A phenylalanine flanked by leucines marks a hydrophobic patch on the helices of our target, the HTH LysR-type domain-containing protein of Limosilactobacillus reuteri. The binder is a 125-residue nanobody. All structures and outcomes here come from a structural model: they are plausible predictions, unverified by experiment.

Target sequence: MKEVTKMNLSQLKYFTEVVKTMNMTKAATKLHVAQPSISRSIRELENELGVSLFIRQGKKLILTAQGNYFLR

Starting binder: QVQLQESGGGLVQPGGSLRLSCAASGFTLEAYVAGWFRQAPGKEREFVAASLALLGRTNYADSVKGRFTISTDNAKNTVYLQMNSLNSGDTAVYYCAAKGFFRRDPRNEGSYDYWGQGTQVTVSS

Here is the predicted structure of the unmutated complex.
Amino acid sequence: MKEVTKMNLSQLKYFTEVVKTMNMTKAATKLHVAQPSISRSIRELENELGVSLFIRQGKKLILTAQGNYFLR
Amino acid sequence: QVQLQESGGGLVQPGGSLRLSCAASGFTLEAYVAGWFRQAPGKEREFVAASLALLGRTNYADSVKGRFTISTDNAKNTVYLQMNSLNSGDTAVYYCAAKGFFRRDPRNEGSYDYWGQGTQVTVSS
Repeated sequence: MKEVTKMNLSQLKYFTEVVKTMNMTKAATKLHVAQPSISRSIRELENELGVSLFIRQGKKLILTAQGNYFLR
Repeated sequence: QVQLQESGGGLVQPGGSLRLSCAASGFTLEAYVAGWFRQAPGKEREFVAASLALLGRTNYADSVKGRFTISTDNAKNTVYLQMNSLNSGDTAVYYCAAKGFFRRDPRNEGSYDYWGQGTQVTVSS
């Protein structure tokens, strides 16, 4: 499926920074954006993919099995 | 008009070095996983290297680890393969390829959507 041209680079950069930090606030700081902007971008990406990429477990952010699968 | 164009192949002596280039047009390579594959005569095409630049991750086939380095220049929309310590087993046509960020295994050629025409590398005694 040729869907990469529909995903913008900003969504991917936000996603990858969250993956590197596993913390939305830290990712927002590093990218110099508001945390709600990152959270919204991740939700939009998840909607577009039809899967959840992260879940909260207590206070921790964790990659889902689907999130890990797409990164391999 | 999506294109990948390899260059930099040629004839080299054992122990020598070459740098392959692959220029992408019609899409932004940074948003993709870039890969290199090769096919020697009479053999199936095999994975060489892949770059997931947004995550700072690279993958290499065991046969090239420590000798080959994949890198990207986003401003030039280009991926490179630096090949050092070449031996006769590296003789092959080298192909540049790109896959979507959220596609399957970067080692599997079936996950790649865009391919170049290939550039010949010949290591001769």

Numbering runs sequentially along each chain, without an antibody scheme. Replacements are always in the binder, and each design is built on and compared with the baseline, the best design so far.

## Design 1

Arg103Ser/Glu109Pro alters CDR3, where Arg103 rests against target Met1 and Glu109 has no lasting contact. The substitution is predicted to be neutral for affinity. Neither new residue holds the target, suggesting that the Met1 contact is dispensable.

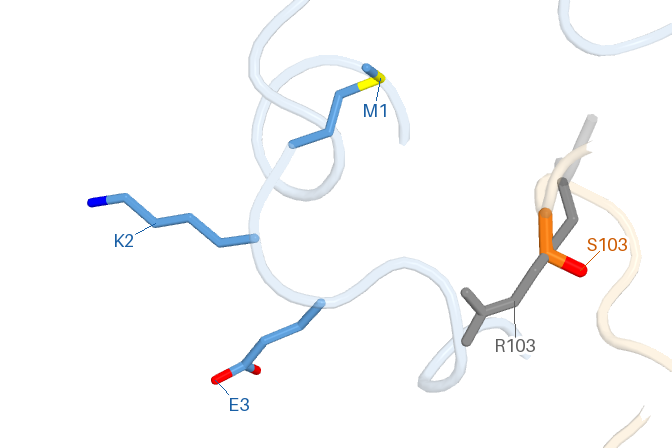
Arg103Ser beside target Met1, Lys2 and Glu3, with the old side chain gray, the new one orange and the target blue. These views use one predicted model apiece and draw its polar contacts as dashes; a bond that most other predictions lack is treated as absent in the text.

## Design 2

In Phe102Ile/Asp105Leu, also in CDR3, Phe102 starts among target Met7, Leu12, Phe15, Leu45, Leu49 and Phe70, while Asp105 has no stable partner. The modelled effect is strongly affinity-reducing. No reliable placement emerges. Isoleucine may fill this hydrophobic pocket poorly, though Leu105 could share the blame.

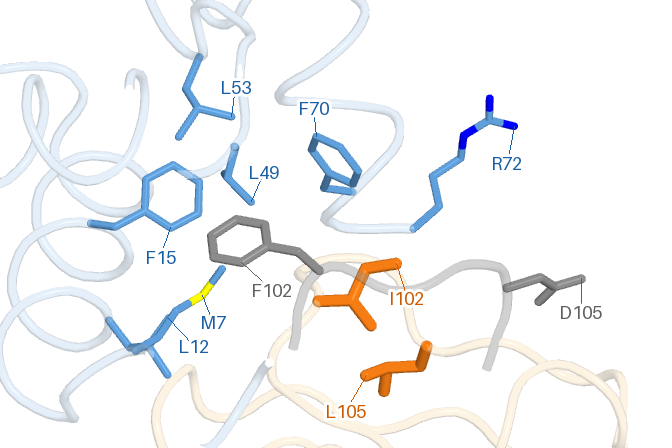
Phe102Ile/Asp105Leu laid onto the earlier pose, near target Leu12, Phe15, Phe70 and Arg72.

## Design 3

Arg103Ser alone removes the side chain lying against target Met1. Against the baseline, the predicted outcome is a wash. Serine merely grazes target Phe70, so arginine's length and charge seem unnecessary here.

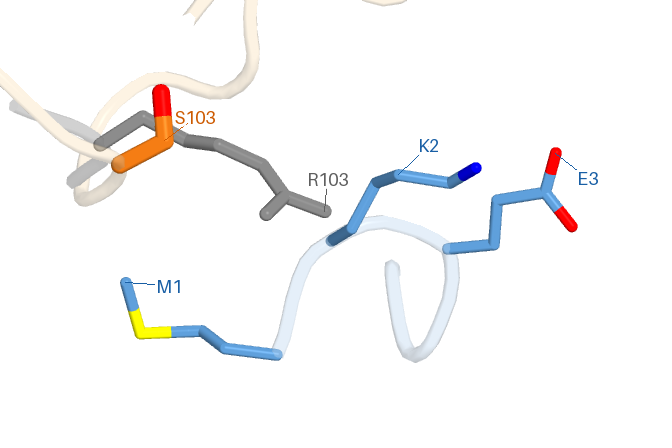
Arg103Ser beside target Met1, Lys2 and Glu3.

## Design 4

Tyr32Arg/Leu54Phe spans two loops. Tyr32 in CDR1 touches target Val4; Leu54 in CDR2 lies against target Leu12, Lys13 and Thr16, with a backbone hydrogen bond to Lys20. After these replacements, the binder is expected to bind far more loosely. Its position becomes uncertain. A charge beside valine or a ring crowding the helix could be responsible.

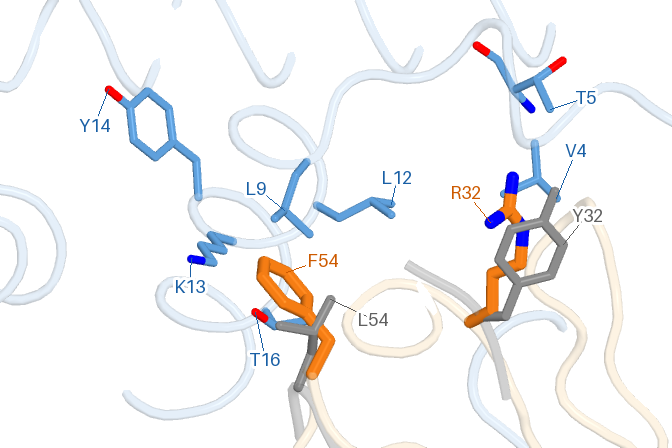
Tyr32Arg/Leu54Phe laid onto the earlier pose, near target Val4, Leu12, Lys13 and Thr16.

## Design 5

Tyr32Trp/Arg103Lys changes the residues touching target Val4 and Met1, respectively. The variant's predicted engagement fades, and the model cannot place it confidently. Since position 103 tolerates serine, the bulkier tryptophan is the likelier cause.

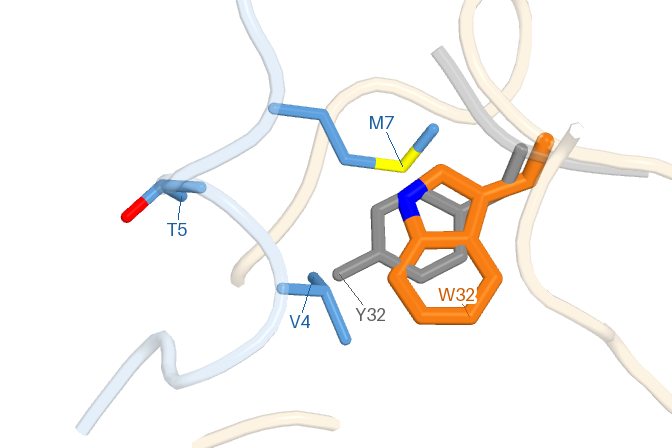
Tyr32Trp near target Val4, Thr5 and Met7.

## Design 6

Arg57Asn/Phe102Tyr replaces the pocket phenylalanine and a CDR2 arginine that hydrogen-bonds to the backbone of target Leu71. The pair weakens predicted binding, leaving no dependable pose. Tyrosine's hydroxyl may be costly to bury, and asparagine may fall short of Leu71.

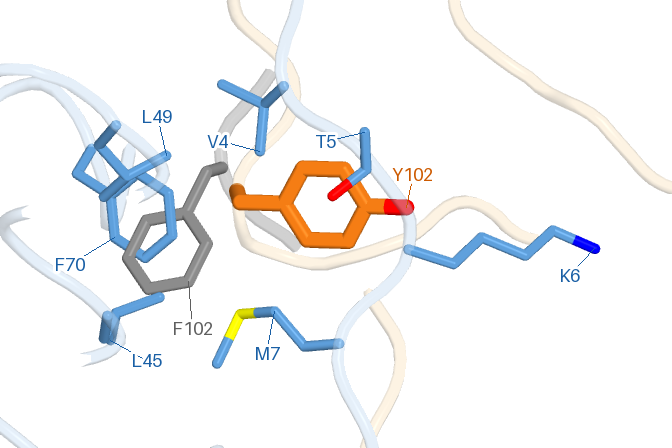
Phe102Tyr near target Met7, Leu45, Leu49 and Phe70.

## Design 7

Arg104Pro/Pro106Thr reworks CDR3, where Arg104 leans on target Tyr69 and Pro106 brushes target Arg72. The substitution enhances predicted affinity and becomes the baseline.

Pro104 contacts both Tyr69 and Phe70 of the target. Thr106 hydrogen-bonds to Arg72's backbone, partly through its own backbone, and binder Asp105 gains a salt bridge with Arg72. Binder Arg57 loses its bond to target Leu71. Proline stacks well against aromatic rings, while threonine supplies the backbone NH that proline lacks, so either replacement or both may help.

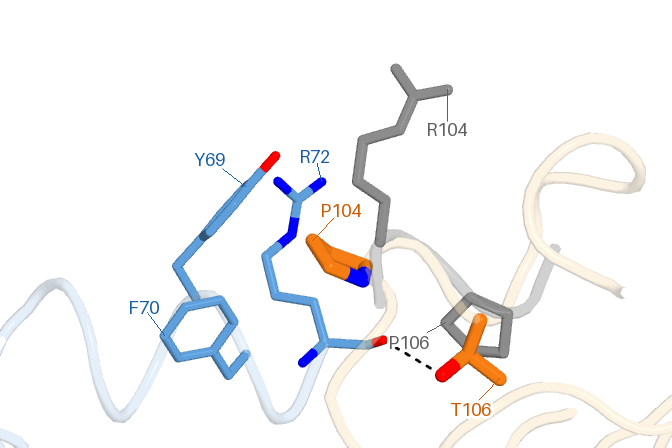
Arg104Pro/Pro106Thr beside target Tyr69, Phe70 and Arg72.

## Design 8

Phe101Val shrinks a CDR3 residue covering target Leu12, Phe15, Thr16 and Leu71. The computed effect is affinity-reducing. Of these, valine keeps only Leu12. Binder Arg57 regains its hydrogen bond, but binder Glu30 loses its salt bridge to target Lys13. Valine is probably too short to span the patch.

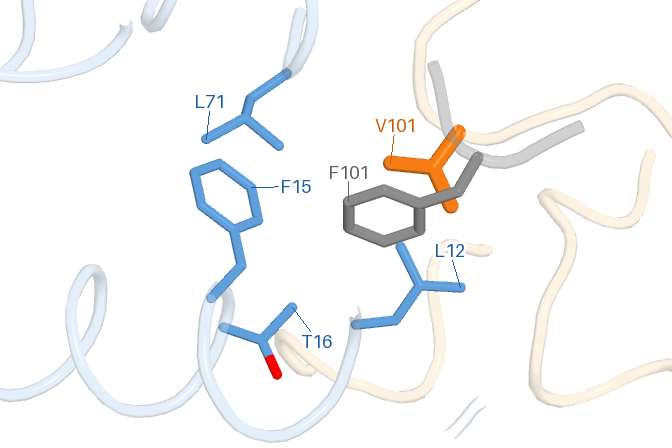
Phe101Val beside target Leu12, Phe15, Thr16 and Leu71.

## Design 9

In Ala31Met/Arg103Ser, Ala31 in CDR1 starts out grazing target Leu9 and Leu12, and Arg103 grazing target Glu3. Relative to the baseline, the expected outcome is a wash. Met31 settles against target Asn8, Leu9 and Leu12, while Ser103 skims target Phe70. The added packing does not explain the flat result, and neither replacement is kept.

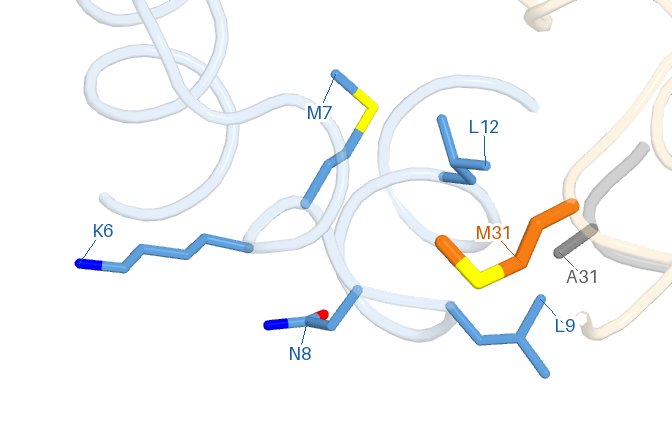
Ala31Met beside target Asn8, Leu9 and Leu12.

## Design 10

Leu52Ile/Gly100Ser changes a CDR2 leucine that brushes target Leu71 and a CDR3 glycine with no lasting contact. Afterward, the binder is predicted to bind more loosely. The direct contacts are unchanged, but binder Glu30 loses its bridge to target Lys13. Branching at 52 or reduced flexibility at 100 may shift the loops.

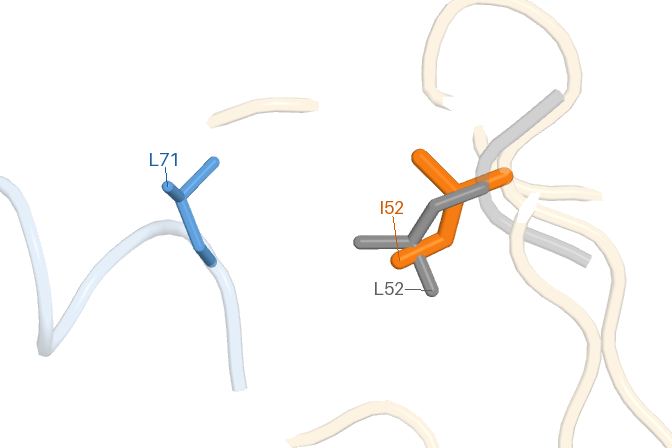
Leu52Ile beside target Leu71.

## Design 11

Gly56Phe/Phe102Tyr alters a CDR2 glycine with no stable partner and the ring lodged among target Leu12, Phe15, Leu45, Leu49 and Phe70. Modelled engagement fades sharply, with no trustworthy pose. The hydroxyl is again suspect, although replacing glycine could also strain CDR2.

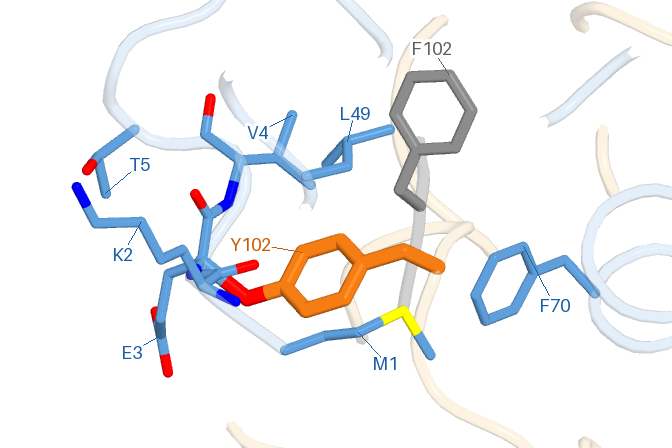
Phe102Tyr near target Val4, Leu49 and Phe70.

## Design 12

Phe102Val/Thr106Gln replaces that same pocket ring and the threonine bonded to target Arg72's backbone. The pair greatly weakens predicted binding, and no convincing complex forms. Valine probably underfills the pocket, and glutamine may disturb the hydrogen bonds.

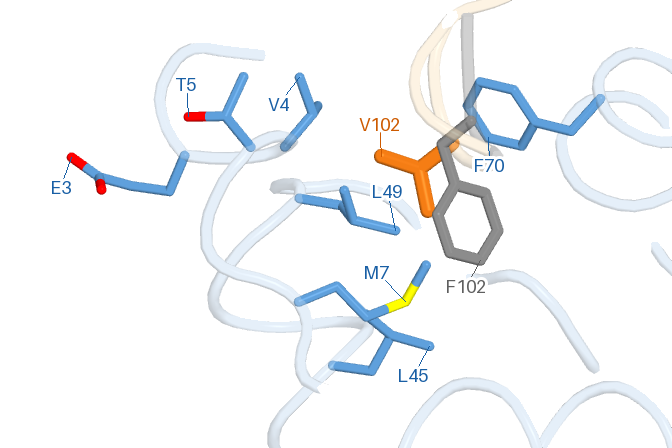
Phe102Val near target Met7, Leu45, Leu49 and Phe70.

## Design 13

In Glu30Tyr/Pro104Arg, Glu30 in CDR1 starts against target Leu9 and salt-bridged to Lys13, while Pro104 rests on target Tyr69 and Phe70. The substitution sharply reduces predicted affinity, and placement is unreliable. Tyrosine cannot form the salt bridge, and arginine may undo a loop shape set by proline; their effects cannot be separated.

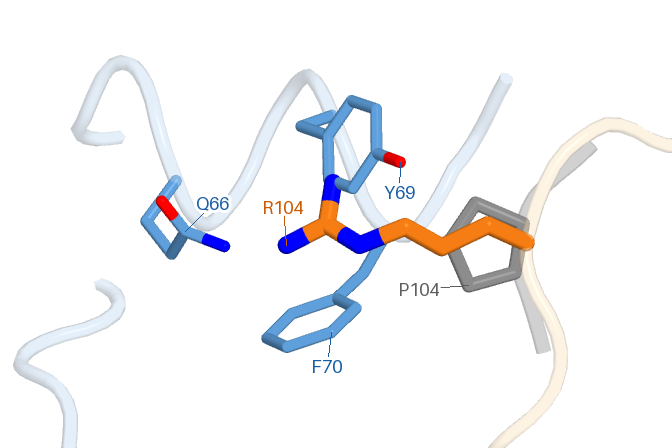
Pro104Arg laid onto the earlier pose, near target Gln66, Tyr69 and Phe70.

## Design 14

Ala31Met/Arg103Lys revisits the light contacts of Ala31 with target Leu9 and Leu12, and of Arg103 with target Glu3. The computed effect is affinity-enhancing, and this becomes the baseline. Met31 lies against target Asn8, Leu9 and Leu12, while Lys103 has no lasting partner. Methionine plausibly suits the leucines, but it makes the same contacts in Design 9, so contacts do not explain why this pairing fares better.

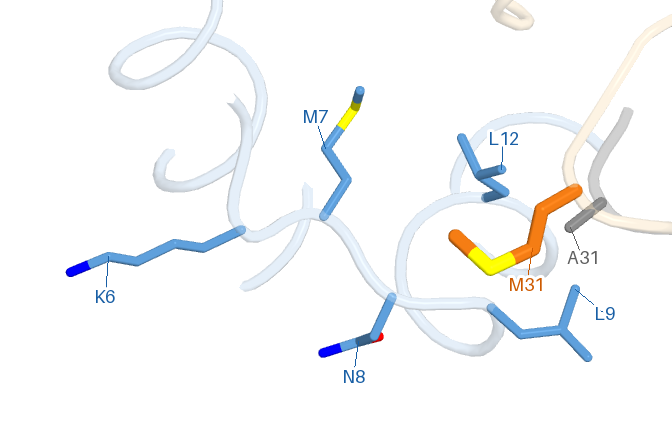
Ala31Met beside target Asn8, Leu9 and Leu12.

## Design 15

Leu52Asn makes polar the CDR2 residue that brushes target Leu71. Against the baseline, the predicted outcome is a gain, and the replacement is carried forward. Asn52 has no steady hold on the target, but binder Asp105 gains a backbone-to-backbone hydrogen bond with target Arg72. The benefit is probably indirect, through how the loops settle.

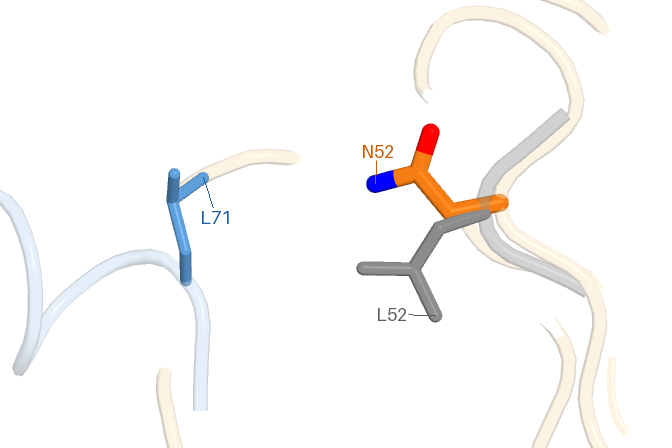
Leu52Asn beside target Leu71.

## Design 16

Phe102Trp/Asp105Gly changes the ring in the target's Phe15 pocket and the aspartate holding target Arg72 by a salt bridge and backbone bond. After these replacements, the binder is expected to bind far more loosely. Trp102 keeps the pocket contacts and adds target Val4. Gly105 lets go of Arg72, however, and binder Thr106 loses its backbone-to-backbone bond there. Losing this polar anchor is a likely cause, though tryptophan may also crowd the pocket.

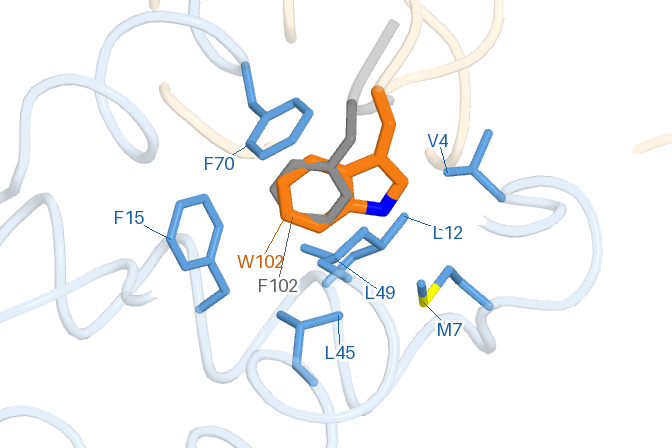
Phe102Trp among target Val4, Met7, Leu12, Phe15, Leu45, Leu49 and Phe70.

## What the predictions favor

The best binder is Design 15, carrying Ala31Met/Leu52Asn/Arg103Lys/Arg104Pro/Pro106Thr. It has a confidently modelled interface and is predicted to bind far better than the start.

Final binder: QVQLQESGGGLVQPGGSLRLSCAASGFTLEMYVAGWFRQAPGKEREFVAASNALLGRTNYADSVKGRFTISTDNAKNTVYLQMNSLNSGDTAVYYCAAKGFFKPDTRNEGSYDYWGQGTQVTVSS

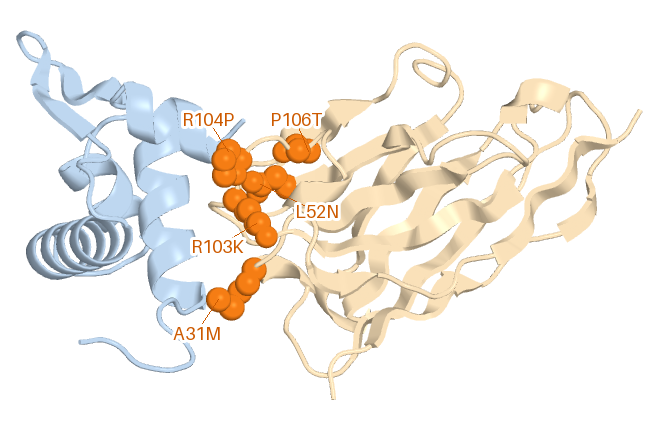
The final complex, with the target pale blue, the binder pale orange and side chains that differ from the start as orange spheres.

The predictions favor a hydrophobic center built on binder Phe101 and Phe102, both contacting target Leu12 and Phe15. Binder Leu54 and Leu55 extend it around target Thr16, and Met31, accompanied by Lys103, covers target Leu9. At the edge, they favor binder Pro104 against target Tyr69 and Phe70, with acidic Asp105 and small, polar Thr106 holding target Arg72. Nearby, binder position 52 does better with asparagine than leucine.

The model disfavors shrinking Phe101 to valine. Every design replacing Phe102 or Tyr32 also fares worse, although each carries a second replacement, so keeping these rings is prudent rather than proven. The same caution applies to disrupting the binder's 104–106 segment. Extra contacts alone do not guarantee a predicted gain: a new side chain should preserve both the hydrophobic center and the polar hold on target Arg72.